User: The target is the Culicoides protein CSON006201, or possibly one domain of it: MVPSEIQLTSEQKKFITTSWLMIRPALMDHGVHIFVEFFERFPDNQQYFPKFQGVPISKINQFPAVRIHALNLISMFDKTISMFELEGGMEEIARIWEELGQSHKSRSLPKQSFLDIRQVILDYFARVMQLSETHKKSYGTLIDWVYEIFFDRQFS

The starting binder is a nanobody, numbered sequentially along its chain: QVQLQESGGGLVQAGGSLRLSCAASGSISSKSNMGWYRQAPGKEREFVATILGGGDTIYADSVKGRFTISRDNAKNTVYLQMNSLKPEDTAVYYCAVMKLSPPDYGKVLNYWGQGTQVTVSS

Predicted structure:
């Protein structure tokens, strides 16, 4: 299936790549904060992570499996954003998110969990990068576009 | 708690220079990121420059090569040297500090100054 064209202007893409430089030096730390906020805000989602489903929130940030997942999550965004300006970059972004969707077919993670973490991610980015409402929407558009690709493969 | 006070704004002719300062009171780690944002009338606040806790610097494309951010950790002060100023640089400039606290003690904390006006006449 061919994904729809991303609805971001060149100016919005440039803003995303520039603002992202504030996150890049500390990817692991940001990823861990996102997961902690995710489980604080949406605690039922912890059940879908067998390696740390019983870990108390107060210790979640130190648990090795959480750190690996956190790095994997935030690194997908880092890889995606790094490709905006590359020749063939949009095609490569689609490929990596298709692969991620394929790998999730065998997992029990419901679509609602991805919508829950989307909310956490956007609120987190807006806070740490001091995004305007317009710029927060630009990040939302990016997430929705890669989610379109991801969900199409996961549920097909 | 952190309080931020900007200074150094004013009126300058195009091509001129200004140096902004932002003094922080309270407990600030040398690992905190410190930065400058600006907001022109009728526009959204935009990123200008940040200096990371490790000393690396990041600039918006619109100011790269003209503006230089630096910090003096002993004085808890961040500076923005603005050269080759243009009328489109006219804005209120805000200092910001982002503290990345441990997740189990709280969330990322952001602090803002009151802003200082920079006006560049043609």
């Amino acid at each position: 299936m061919v994904p729809s064209e991303i609805q971001l202007t060149s100016e919005q893409k440039k803003f995303i790549t520039t603002s992202w430089l504030m996150i890049r030096p500390a990817l692991m730390d940001h990823g861990v904060h996102i997961f902690v906020e995710f489980f604080e805000r949406f605690p039922d989602n912890q059940q879908y992570f067998p390696k740390f489903q019983g870990v108390p929130i107060s210790k979640i940030n130190q648990f090795p499996a959480v750190r690996i997942h956190a790095l994997n999550l935030i690194s997908m965004f880092d890889k995606t954003i790094s490709m905006f300006e590359l020749e063939g970059g949009m095609e490569e972004i689609a490929r990596i998110w298709e692969e991620l969707g394929q790998s999730h077919k065998s997992r029990s993670l419901p679509k609602q969990s991805f919508l829950d973490i989307r909310q956490v991610i956007l609120d987190y980015f807006a806070r740490v990068m001091q995004l305007s409402e317009t710029h927060k929407k630009s990040y939302g558009t990016l997430i929705d576009w890669v989610y379109e690709i991801f969900f199409d493969r996961q549920f097909s | 708690q952190v309080q931020l006070q900007e200074s150094g704004g004013g009126l300058v002719q195009a091509g001129g220079s200004l140096r902004l300062s932002c003094a922080a009171s309270g407990s600030i780690s040398s690992k905190s990121n410190m930065g400058w944002y600006r907001q022109a009338p009728g526009k959204e606040r935009e990123f200008v420059a940040t200096i990371l806790g490790g000393g690396d610097t990041i600039y918006a494309d619109s100011v790269k090569g003209r503006f230089t951010i630096s910090r003096d950790n002993a004085k808890n002060t961040v500076y923005l040297q603005m050269n080759s100023l243009k009328p489109e640089d006219t804005a209120v400039y805000y200092c910001a500090v982002m503290k990345l606290s441990p997740p189990d003690y709280g969330k990322v904390l952001n602090y803002w100054g009151q802003g200082t006006q920079v006006t560049v006449s043609s």

Where do they meet?

Reply: Every structure and outcome here is computed, with nothing measured experimentally. The site is mostly helical. The binder's CDR3 loop reaches target His30, His33, Asn61, Tyr124 and Arg127, Val128 and Gln130, while CDR2 lies against target Leu21 and Pro25. The framework joins in, with Phe47 on target Met22, Tyr37 and Trp112 on target Gln130, and Glu44 beside target Ser132 and Thr134.

User: Binder Leu100 rests on target His30 and His33, and Pro103 on target Asn61. Would Leu100Asn/Pro103Asn make the binder better?

Reply: Probably not; it looks worse, so the start remains the baseline. The predicted pose is too uncertain to give contacts. Losing nonpolar surface or loop rigidity may hurt, but neither mutation can be blamed alone.

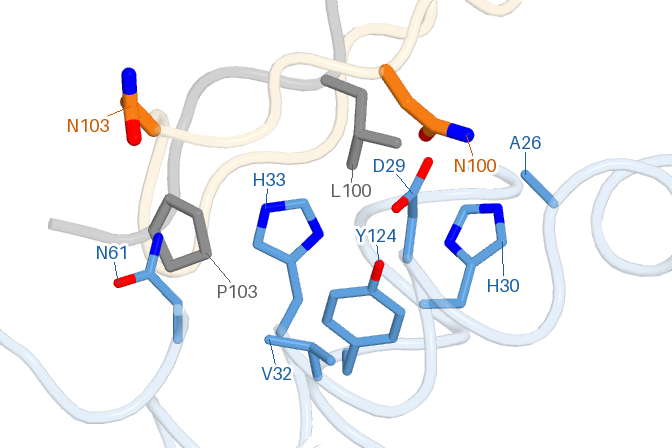
Leu100Asn/Pro103Asn near target His30, His33 and Asn61, with old side chains gray, new ones orange and target residues blue. In every panel, a dashed line is a polar contact in that particular model; the discussion ignores those that don't recur across predictions.

User: Binder Asp104 only grazes target Ser58 and Asn61. Does Asp104Ser strengthen, weaken or preserve binding?

Reply: It strengthens it greatly, by this estimate, and joins the baseline. Serine merely brushes target Asn61 and Gln62, but neighboring Pro103 gains contact with target Asp29 and a backbone hydrogen bond to Asn61. Binder Tyr37 adds a hydrogen bond to target Gln130, while some packing elsewhere is lost. A smaller, uncharged residue may let the loop settle better.

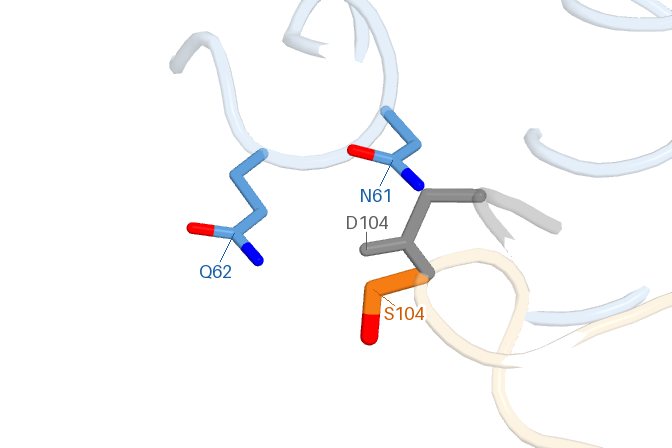
Asp104Ser beside target Asn61 and Gln62, with the old binder overlaid on the new pose.

User: In CDR2, Ile58 lies against target Leu21 and Met22. Would Ile58Leu mature affinity?

Reply: No, it sharply erodes predicted affinity. Leucine keeps target Leu21 but loses Met22, suggesting that isoleucine's branching suits this hydrophobic patch.

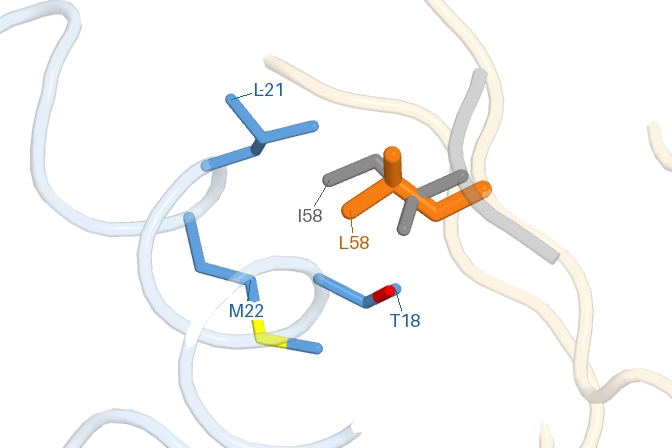
Ile58Leu with target Thr18, Leu21 and Met22.

User: Binder Ser104 skims target Asn61 and Gln62. Is Ser104Ala likely to reinforce the interaction?

Reply: No, it is likely left as is, and serine stays. Alanine still brushes target Asn61, so the hydroxyl seems dispensable.

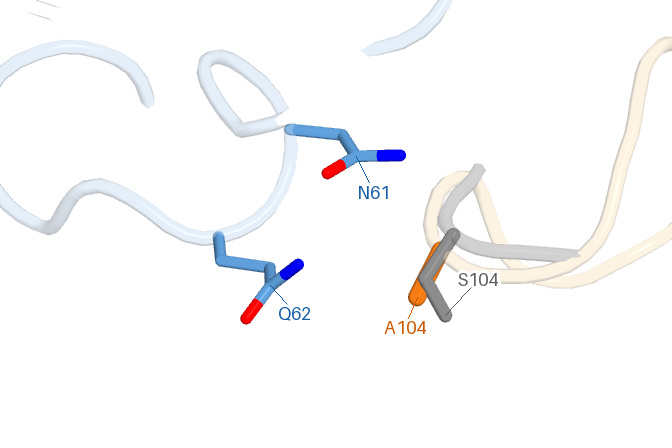
Ser104Ala beside target Asn61 and Gln62.

User: In CDR3, Met98 contacts target Val128. Is Met98Val an improvement or a regression?

Reply: A large predicted improvement, and it enters the baseline. Valine touches both target Val128 and Gln130. Binder Tyr37 and Asn110 lose hydrogen bonds to target Gln130 and Arg127 respectively, and Leu100 leaves target His30. The compact, branched side chain apparently fits well enough to outweigh that.

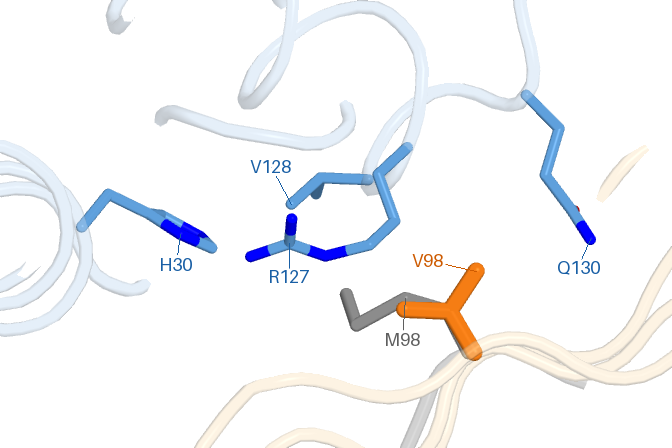
Met98Val among target His30, Arg127, Val128 and Gln130.

User: Binder Lys107 forms a salt bridge with target Glu40. What happens to binding with Lys107Gln?

Reply: Predicted binding falls steeply. Glutamine only grazes target His33, and binder Leu52 and Pro103 lose their contacts with target Met22 and His33, although Leu100 picks up that histidine. Losing the charge pair is the likely cause.

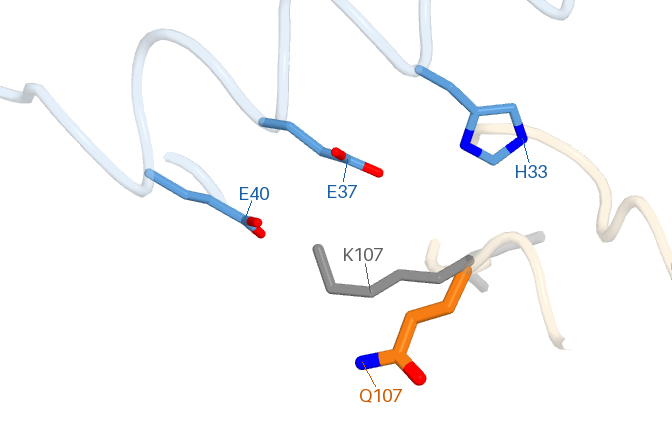
Lys107Gln near target His33, Glu37 and Glu40.

User: Would Lys107Arg, replacing that same partner of target Glu40, make the binder better?

Reply: Probably not; it looks unchanged, so lysine stays. Arginine pairs with target Glu37 instead, but also approaches the positive target Arg127. A positive charge reaching one of these glutamates seems to be what matters.

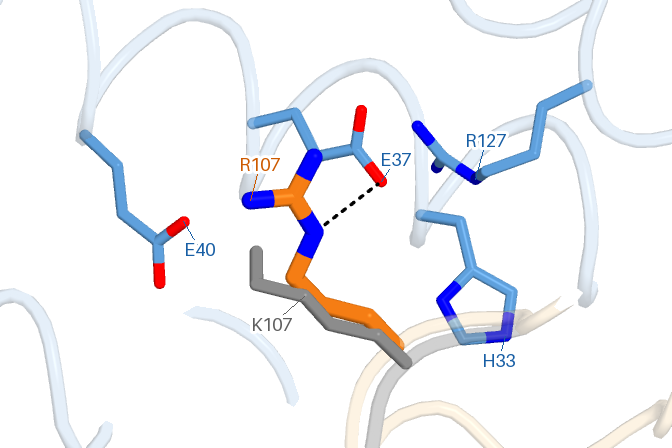
Lys107Arg with target Glu37, Glu40 and Arg127.

User: Binder Tyr59 and Ala96 have only glancing contact with target Thr18 and Gln130, respectively. What is your estimate for Tyr59Leu/Ala96Gln?

Reply: It weakens binding greatly, by this estimate. No reliable pose emerges, so contacts cannot explain the loss, and this step does not separate the two mutations.

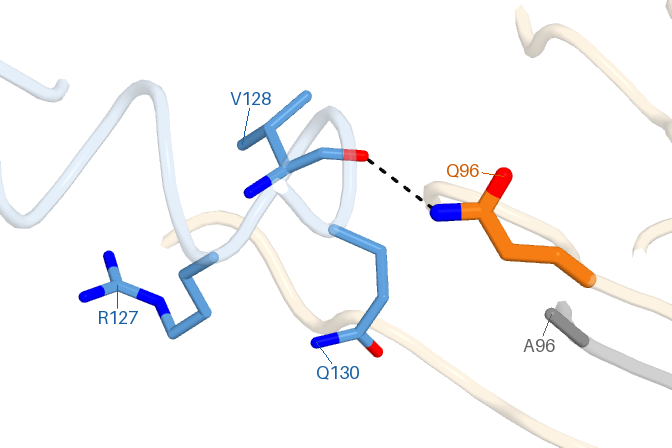
Ala96Gln near target Arg127, Val128 and Gln130.

User: Binder Gly106 hardly touches target His33. Would Gly106Glu count as affinity maturation?

Reply: No, it erodes modelled affinity. Glutamate gains no real contact, while binder Pro103 loses its packing against target His33, and Asp61 against target Lys14. The loop may need glycine's backbone freedom.

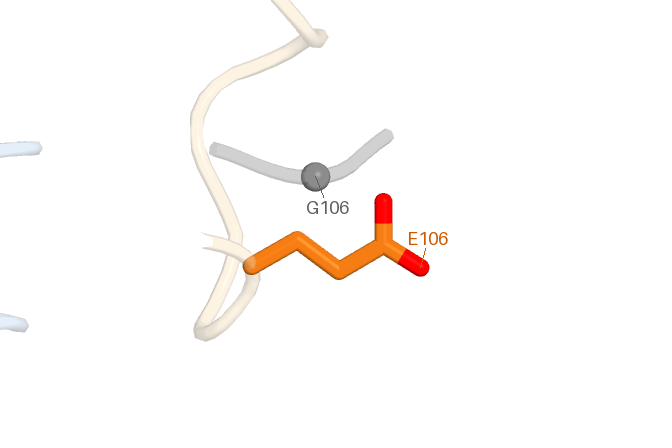
Close-up of Gly106Glu in the binder.

User: Is Gly106Val, at that same marginal contact with target His33, likely to reinforce the interaction?

Reply: No, it is likely undermined badly. Valine's backbone hydrogen-bonds to target His33, but binder Ser101 and Pro103 both lose their hold on that histidine. Both replacements suggest that a side chain here disturbs the loop.

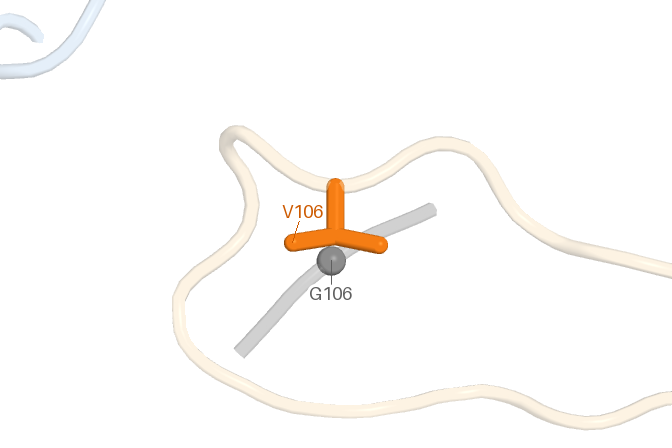
Close-up of Gly106Val in the binder.

User: Binder Ser104 now just brushes target Asn61. Is Ser104Met an improvement or a regression over the baseline?

Reply: A predicted regression. Methionine makes the same faint contact, so contacts do not explain it, though it fits a preference for small, neutral residues here.

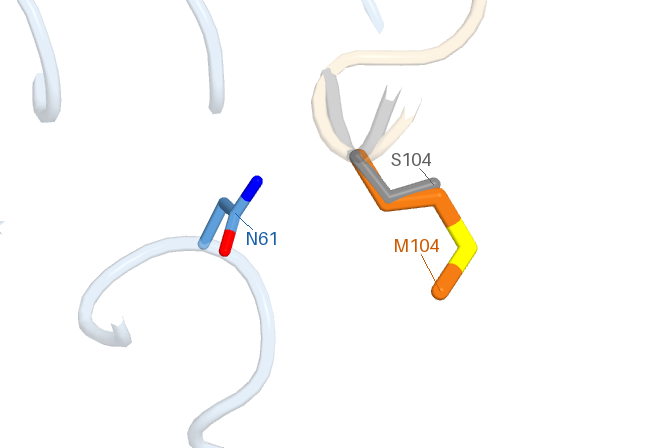
Ser104Met beside target Asn61.

User: Binder Pro103 sits against target Asp29, Val32 and His33, and its backbone hydrogen-bonds to Asn61. What happens with Pro103Lys?

Reply: Binding is expected to decrease. Lysine finds no lasting partner, binder Ser101 loses its hydrogen bond to target His33, and Leu52 leaves target Met22. Proline's ring probably supplies both packing and loop shape.

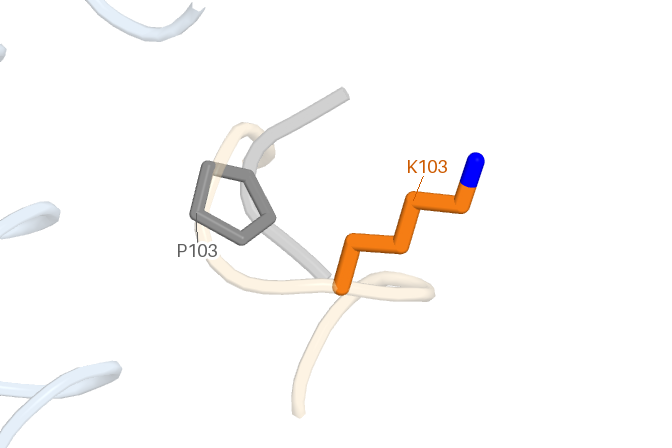
Pro103Lys, with the old binder overlaid on the new pose.

User: Binder Ser101 makes a backbone hydrogen bond to target His33, while Tyr105 has no consistent target contact. Would Ser101Pro/Tyr105Arg make the binder better?

Reply: Probably, yes, and both join the baseline. Proline keeps the hydrogen bond, and arginine finds no stable partner, so contacts leave the gain unexplained. Loop stiffening is possible, but neither mutation can be credited alone.

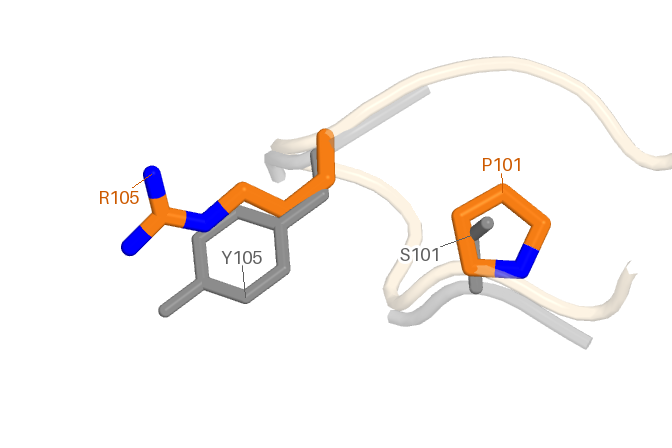
Close-up of Ser101Pro/Tyr105Arg in the binder.

User: In CDR2, Leu52 leans on target Met22. Does Leu52Gln strengthen, weaken or preserve binding?

Reply: It preserves it, by this estimate, and leucine stays. Glutamine hydrogen-bonds to the backbone of target Met22, which may offset the lost hydrophobic contact.

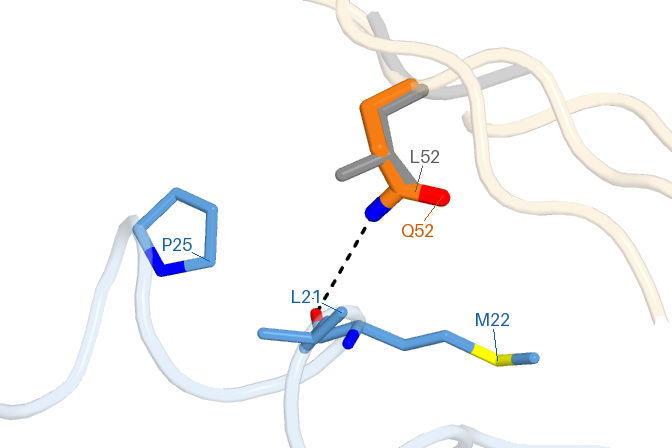
Leu52Gln with target Leu21, Met22 and Pro25.

User: Binder Val98 touches target Val128 and Gln130. Would Val98Leu mature affinity?

Reply: No, it erodes predicted affinity. Leucine keeps only target Val128, as methionine does. Binder Asn110 loses target Arg127 and Leu52 loses target Met22, though Leu100 regains target His30. Longer side chains seem to fit here less well.

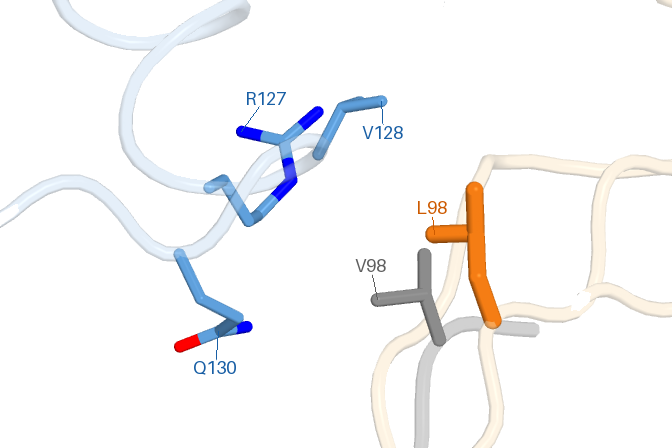
Val98Leu beside target Arg127, Val128 and Gln130.

User: Binder Leu100 skims target His30 and Val128, and Asn110 rests on target Arg127 and Gln130. Is Leu100Phe/Asn110Tyr likely to reinforce the interaction?

Reply: No, it is likely undermined severely. Phenylalanine packs against target His30 and Val128, while tyrosine touches Val128 and Gln130 and hydrogen-bonds to the Val128 backbone. However, binder Val98 loses both its contacts, and Leu52 leaves target Met22. The rings may crowd out the valine, though their separate effects are unknown.

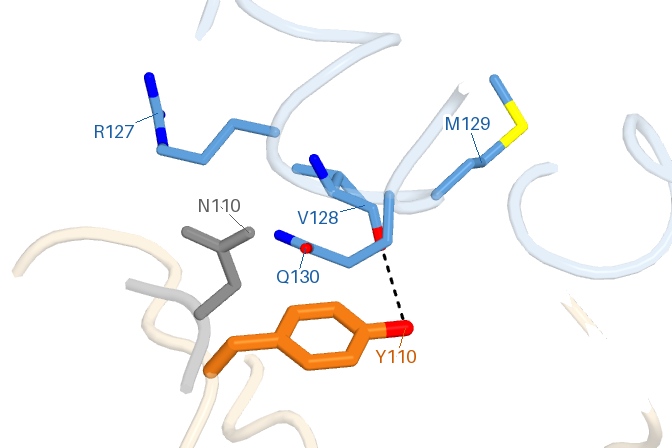
Asn110Tyr with target Arg127, Val128, Met129 and Gln130.

User: Which design comes out best, and what does this target want?

Reply: The best carries Met98Val/Ser101Pro/Asp104Ser/Tyr105Arg. It has a confidently modelled interface and is predicted to bind far better than the start: QVQLQESGGGLVQAGGSLRLSCAASGSISSKSNMGWYRQAPGKEREFVATILGGGDTIYADSVKGRFTISRDNAKNTVYLQMNSLKPEDTAVYYCAVVKLPPPSRGKVLNYWGQGTQVTVSS

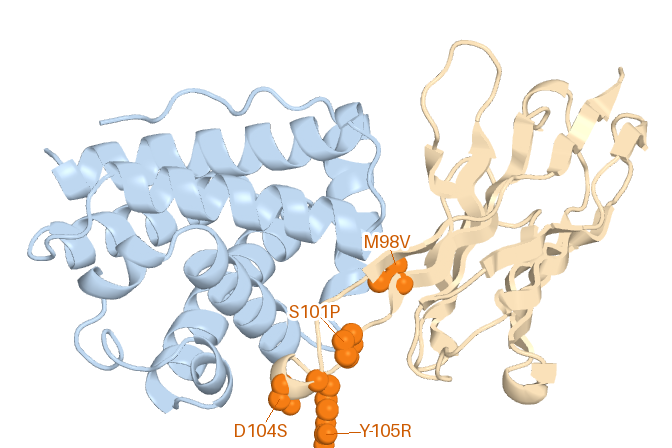
The whole final complex, with the target pale blue, the binder pale orange and the mutated side chains as orange spheres.

The predictions favor compact Val98 against target Val128 and Gln130, Ile58 across target Leu21 and Met22, and a positive residue at binder 107 near target Glu37 or Glu40. They also favor a CDR3 that holds target His33 through Pro103 and the backbone at 101, with a small, neutral residue at 104 and glycine at 106. Binder Pro101 and Arg105 are supported only as a pair, and position 52 accepts leucine or glutamine.

Binder Tyr37, Glu44, Phe47, Thr50, Val108 and Trp112 also carry the modelled interface, but no step tests them. The predictions argue against leucine at binder 58, longer side chains at 98, lysine at 103, neutralizing 107, and placing aromatic rings at 100 and 110 together.